# Editing a minibinder against PrgE

The target is PrgE, a type III secretion system protein from Lactobacillales.

Target sequence: MRYKRPTGNRNEKKEFALGVHEAEIKFVKMKQSSKGNDVFLMLLKGEEGETAFFNFTFGKDFTEENMNYLLASIEDHGVDIPDLAFDYSQETADFLKGQTVYILVEEKEFKGEVQHAVSAFFTQEEYEDFIVEQSENGTE

Starting binder sequence: SRENRRIRRFLRRYRRWARRQPPFRGEELRRQMRRLFDRLRRRFPDSENVRNAVAFLEEEMEEFDFLEDVIRFLLMYFADD

The two are predicted to dock like this:
Amino acid sequence: MRYKRPTGNRNEKKEFALGVHEAEIKFVKMKQSSKGNDVFLMLLKGEEGETAFFNFTFGKDFTEENMNYLLASIEDHGVDIPDLAFDYSQETADFLKGQTVYILVEEKEFKGEVQHAVSAFFTQEEYEDFIVEQSENGTE
Amino acid sequence: SRENRRIRRFLRRYRRWARRQPPFRGEELRRQMRRLFDRLRRRFPDSENVRNAVAFLEEEMEEFDFLEDVIRFLLMYFADD
Repeated sequence: MRYKRPTGNRNEKKEFALGVHEAEIKFVKMKQSSKGNDVFLMLLKGEEGETAFFNFTFGKDFTEENMNYLLASIEDHGVDIPDLAFDYSQETADFLKGQTVYILVEEKEFKGEVQHAVSAFFTQEEYEDFIVEQSENGTE
Repeated sequence: SRENRRIRRFLRRYRRWARRQPPFRGEELRRQMRRLFDRLRRRFPDSENVRNAVAFLEEEMEEFDFLEDVIRFLLMYFADD
């Protein structure tokens, strides 16, 4: 038998459904926003081939808290968190690449368009609590 | 910025065209990605930001399964917010 790769129209891009998921950080690109903020532009991939992009913004009042939840999500996957500054640096980006995290996906309106967007990184406890809450309310 | 707005306008037109195509896969996807990169370099030859974004994407080509995700990366890379 000689293998032939299928040529059908099988896959459009797959988005994450609303709710919580596990995802891998496939890459982290350092960039500047138009307002001059330091940003990690991240590609997140789900277990079923879902993709989402996420901007992690530095230099805000919420930056430290958001980084701690991201790191906690990584730690809850069995990773020892190194003694790094976790600042806007290639070293931080290199650490984040390849890590598995828990994410919350919600609807977000952006420039008049509604899309499924990553809104938070969750600890394992938050992830599990969301699943329990959803099953208790799940008539959808 | 005005440069980012011009780049995003080009990318949105490219996305509209891409959405009318059957999905590109494997070698054809990579060929289409390189075509997009060439178009960006030709349309914005003096943009350091375009050169940097394209260089990154050339290194990460295997992480993308869909041309639309490449275009989405670029739209976010050149976003004003």

All structures and binding changes here are a computer model's predictions, not measurements.

## The target's strands and their lysines

Taken alone, the E63Y mutant is predicted to bind about as tightly as the starting design, our incumbent. The binder's E63, on helix 3, lies against target K26 and F27, salt-bridging the lysine and hydrogen-bonding to target K45 through the backbone. Tyrosine gives up both polar links but keeps the packing and reaches target K97. The trade seems even, and E63 stays.

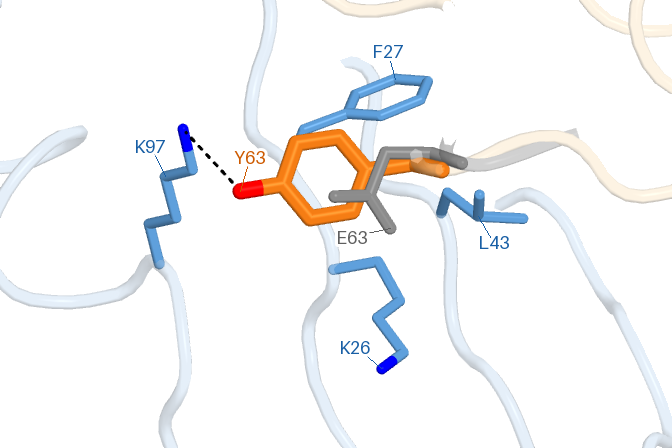
E63Y beside target K26, F27, L43 and K97, with the old side chain gray, the new one orange and target residues blue. Throughout, dashed lines are the polar contacts of just the one model drawn; a bond that most other predictions lack is treated as absent in the text.

For M76Q, on helix 4, predicted affinity is essentially flat. Methionine rests on target L41 and F53, with a backbone hydrogen bond to target K31. Glutamine, similar in length but polar, keeps L41 and that bond while leaving F53. Methionine appears dispensable, but the incumbent stands.

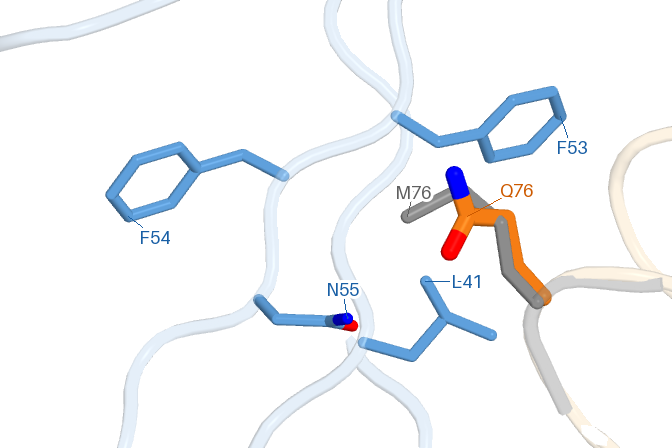
M76Q with target L41, F53 and N55.

With N52E, predicted binding comes out stronger than the incumbent's. This helix 3 asparagine has no steady partner, whereas glutamate, longer and negatively charged, lies along target K29 and forms a salt bridge. The binder's terminal D81 also settles against target S33 and K35, but it does much the same in both earlier mutants, so the bridge is the likelier cause. N52E is carried forward.

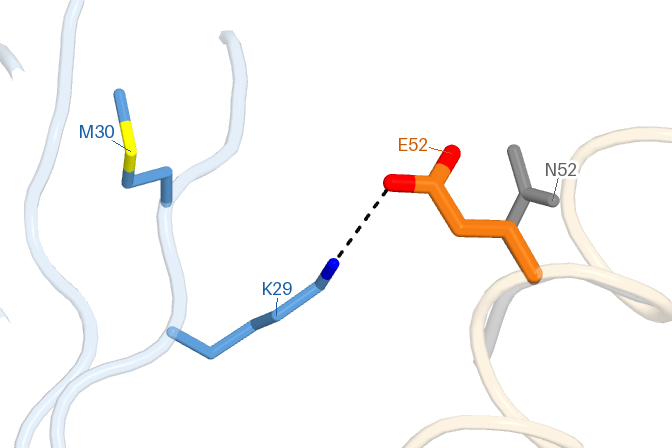
N52E with target K29 and M30.

The E52R form of the binder is predicted to grip less tightly than the incumbent. The model cannot place it with confidence, so there are no new contacts to read. Arginine presumably replaces the attraction to target K29 with repulsion, which fits the order of preference here: acid, then neutral amide, then base. E52 stays.

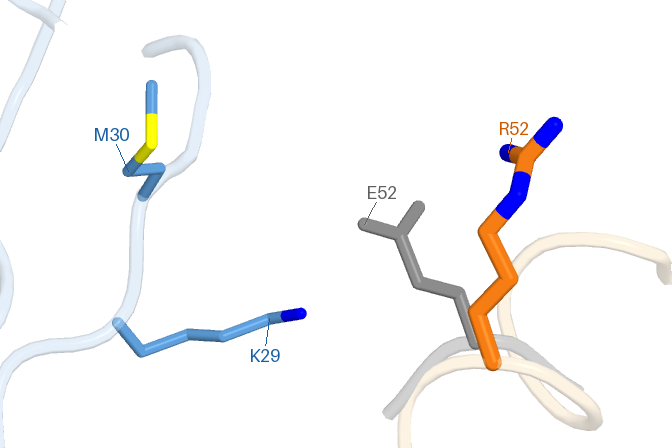
E52R with target K29 and M30.

## The loop between binder helices 3 and 4

Once F66Y is made, the binder is expected to hold the target more tightly than the incumbent does. Phenylalanine in this loop sits against target E12 and K13. Tyrosine keeps both, adds target T51 and hydrogen-bonds to the backbone of target G49. Nearby, binder D69 forms a salt bridge with target K13, and binder R72 with target E15. The added hydroxyl probably anchors the loop and helps position these neighbours. F66Y joins the incumbent.

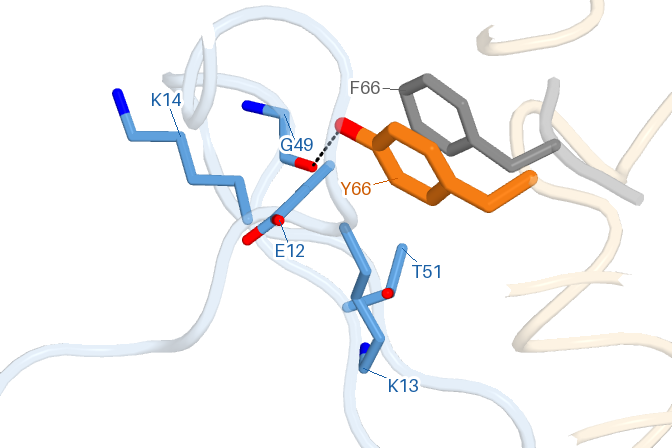
F66Y with target E12, K13, G49 and T51.

## Helices 3 and 4 around target F27

Taken as a whole, the F56L, E60D and Y77F mutant is predicted to bind about as tightly as the incumbent. On helix 3, leucine loses the ring's contact with target F27 but stays on target K29, adding a backbone hydrogen bond. D60 keeps the salt bridge to target K97 and adds one to K29, as does binder E59. On helix 4, F77 keeps target K31 but leaves K29. New charge pairs may offset the lost packing, and none of the edits is kept.

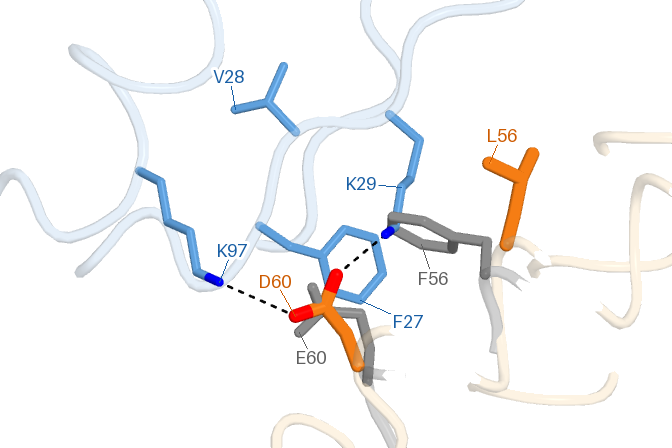
E60D and F56L with target F27, K29 and K97.

For E63Y with Y77F, predicted affinity falls sharply. Y63 exchanges the salt bridge to target K26 for a hydrogen bond to target K97, while F77 touches target K29 and K31 as tyrosine did. Binder Y66 also loses its hold on target K13 and G49. Each edit has appeared in a neutral mutant, so the drop may reflect the pairing or the changed background. The incumbent stands.

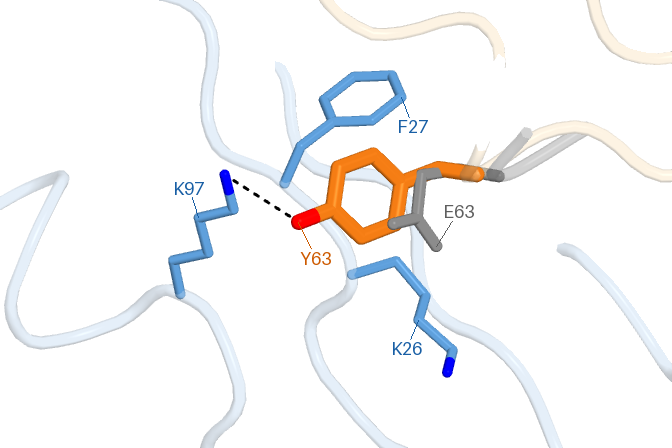
E63Y with target K26, F27 and K97.

With E63F, Y66F and D80K, computed binding comes out far weaker than the incumbent's, and no reliable placement emerges. The edits remove the acid that pairs with target K26, strip the hydroxyl that likely bonds to target G49, and make the binder's tail more positive where it grazes target S34. Any of these could hurt against so many lysines, and all are dropped.

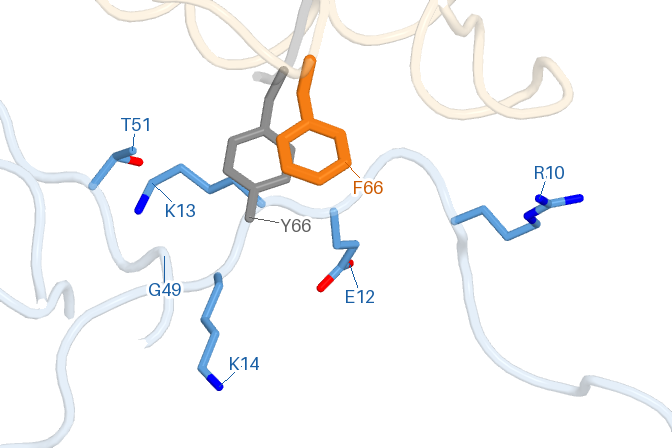
Y66F with target E12, K13, G49 and T51.

The F56M, E60A and F73Y form is predicted to grip far less tightly, again without a trustworthy pose. In the incumbent, F56 and E60 both cover target F27, E60 pairs with target K97, and F73 on helix 4 nestles among target F27, K29, L41 and F53. Losing a ring and a salt bridge while pushing a hydroxyl into that greasy patch is plausibly too much, though the effects cannot be separated. Nothing is kept.

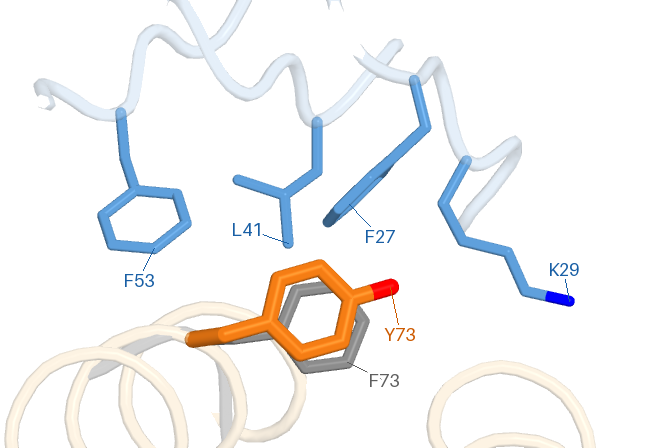
F73Y with target F27, K29, L41 and F53.

Once F56L, E68A and A79L are made, the binder is expected to hold on far more loosely than the incumbent. L56 again leaves target F27, alanine on helix 4 loses E68's contact with target K13, and L79 in the tail reaches target F110. Binder E60 switches from target K97 to K29, and the links from binder Y66 to target G49 and binder D69 to target K13 break. Since F56L was tolerated in other company, loosening around K13 may contribute. The edits are discarded.

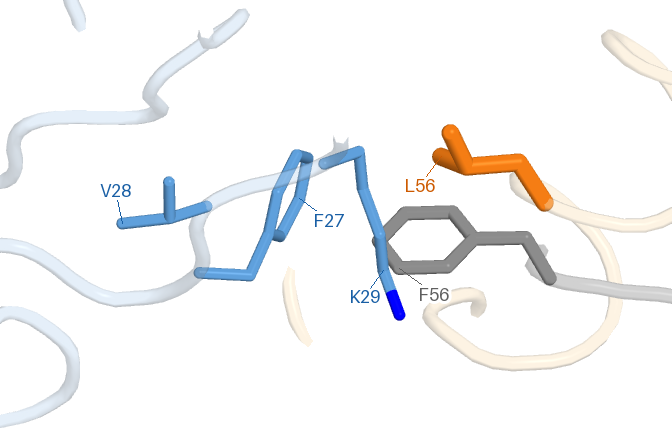
F56L with target F27, V28 and K29.

Taken alone, the V70A mutant is predicted to bind less tightly than the incumbent. Neither side chain at this helix 4 position makes steady contact with the target. Yet binder Y66 loses its bond to target G49, binder E68 leaves target K13, and binder R72 parts from target E15. Valine may brace this corner from within the binder, and it stays.

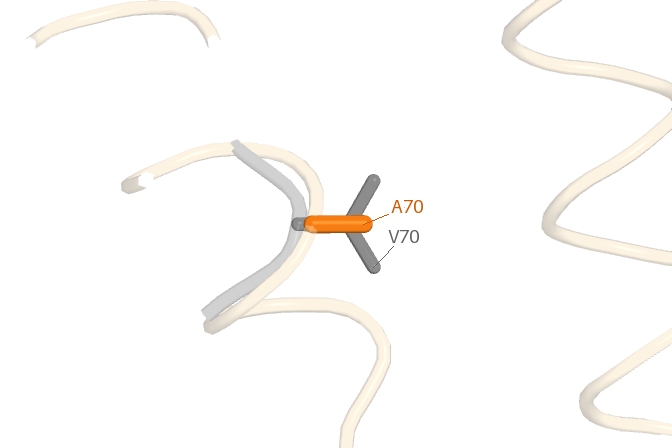
V70A, with no target residue close enough to be drawn.

## The K26 edge, the L41–F53 patch and the periphery

For binder edits R13E and E63Q together, predicted affinity rises. Position 13, on helix 1, has no steady target contact before or after. Q63 replaces the salt bridge to target K26 with a hydrogen bond and also rests on target F27, while binder Q21 gains a backbone hydrogen bond with target N11. Glutamine may fit this edge better, or the charge reversal on helix 1 may suit the lysine-rich face from a distance. Both edits enter the incumbent.

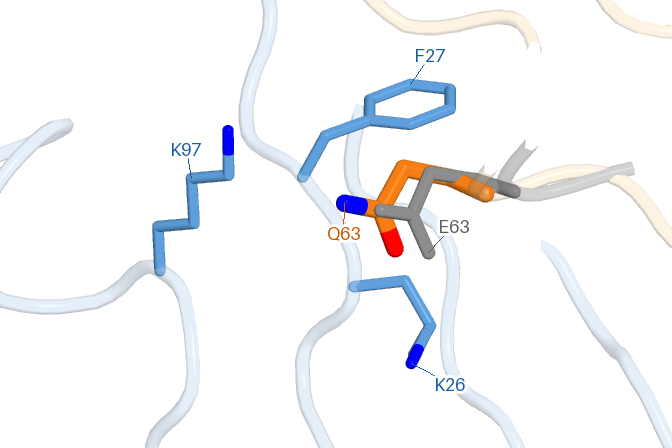
E63Q with target K26, F27 and K97.

With Q63Y and M76Q, predicted binding comes out far weaker, and the binder shifts on the target. Y63 still lies on target K26 and F27 but loses the hydrogen bond to K26. Q76 touches target L41, F53 and N55 but loses the backbone bond to target K31. Binder R19 and Q21 also detach from target N9 to N11. Tyrosine at 63 and glutamine at 76 were each neutral alone in the starting design, so context seems to matter. The incumbent stands.

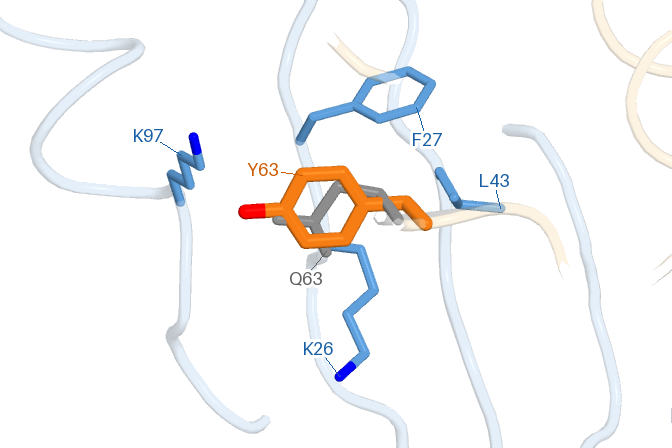
Q63Y with target K26, F27, L43 and K97.

The P22Y, Y66D and F73W form is predicted to grip far less tightly than the incumbent. In a binder loop, Y22 hydrogen-bonds to target R10, where proline only brushed target N11. D66 gains a salt bridge to target K13 but abandons target T51 and G49. W73 keeps phenylalanine's partners, target F27, K29, L41 and F53. The lost tyrosine anchor, the bulkier ring or a floppier loop could each be responsible, and none of these edits survives.

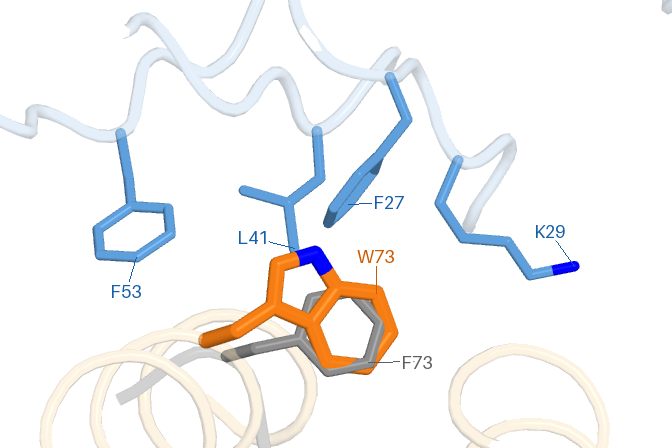
F73W with target F27, K29, L41 and F53.

Once R42E, L74F and M76Q are made, the binder is expected to grip more tightly than the incumbent does. Positions 42, on helix 2, and 74, on helix 4, have no steady target contact either way. Q76 stays on target L41 and F53, without the backbone bond to K31. Helix 3 engages further, with binder E52 against target K29, L57 against target F27, and Q63 bonded through the backbone to target K45. The edited residues' own contacts do not explain the gain, which may come from internal packing or reduced positive charge. All three are kept.

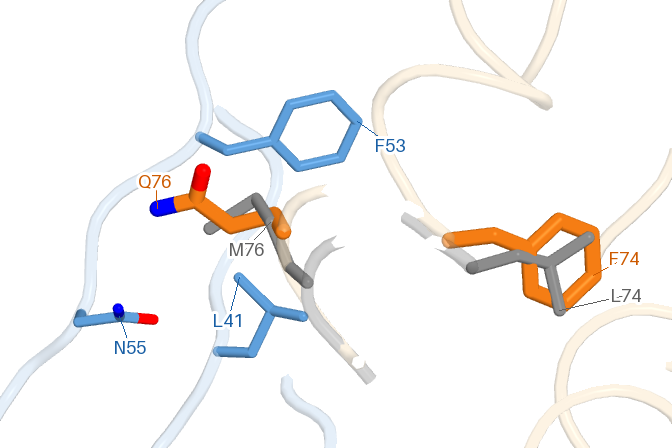
M76Q and L74F with target L41, F53 and N55.

Taken together, R19L, F56M and E60D are predicted to leave the binder holding less tightly than the incumbent. L19, on helix 1, loses arginine's glancing contact with target G8 and N9. M56 leaves target F27 but keeps K29, adding a backbone hydrogen bond. Binder D60 and E59 gain salt bridges to K29, while binder E52 and Y77 let go of it. Swapping partners around one lysine apparently does not cover the losses, and the incumbent stands.

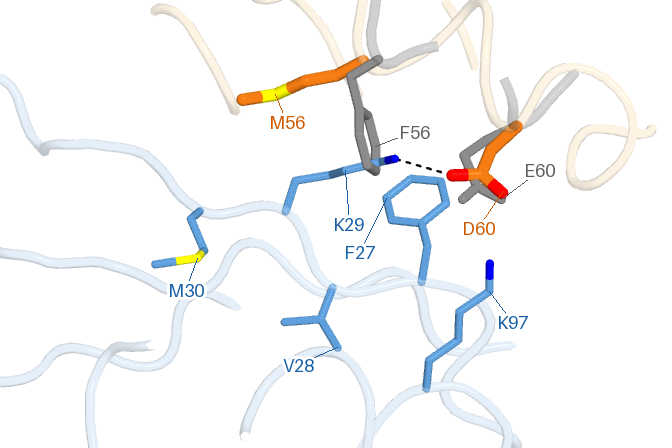
E60D and F56M with target F27, K29 and K97.

## What PrgE wants from a binder

The best design carries R13E, R42E, N52E, E63Q, F66Y, L74F and M76Q. Its predicted binding is far stronger than the starting design's, and its interface is modelled with confidence.

Final binder sequence: SRENRRIRRFLREYRRWARRQPPFRGEELRRQMRRLFDRLRERFPDSENVREAVAFLEEEMEQFDYLEDVIRFFLQYFADD

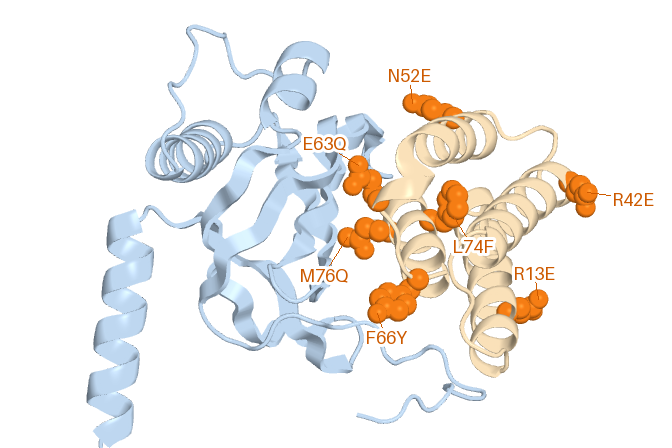
The final complex, with the target pale blue, the binder pale orange and side chains that differ from the start as orange spheres.

The predictions favor a hydrophobic centre ringed by acidic and polar groups. Binder F56, L57, F64 and F73 cover target F27, with F73 and Q76 on target L41 and F53, and Y77 along target K29 and K31. Around them, binder E52, E60 and D65 pair with target K29, K97 and K45. Binder Q63 lies against target K26, D69 and R72 hydrogen-bond to target T51, and D80 and D81 hold the target's S33–K35 stretch.

The clearest preferences, each from a single edit, are glutamate at binder position 52, tyrosine over phenylalanine at 66, and valine over alanine at 70, although neither Y66 nor V70 keeps a steady target contact in the final model. Glutamine is accommodated at 63 and 76. Making the binder less positive away from the interface accompanies predicted gains, but only alongside other edits.

The predictions argue against a positive charge facing target K29 and against trimming V70. Aromatics at 63, smaller residues at 56 and replacements for F73 never appear in an improved mutant, though most of that evidence comes from combined edits. Extra salt bridges are not enough when packing or other anchors are lost with them.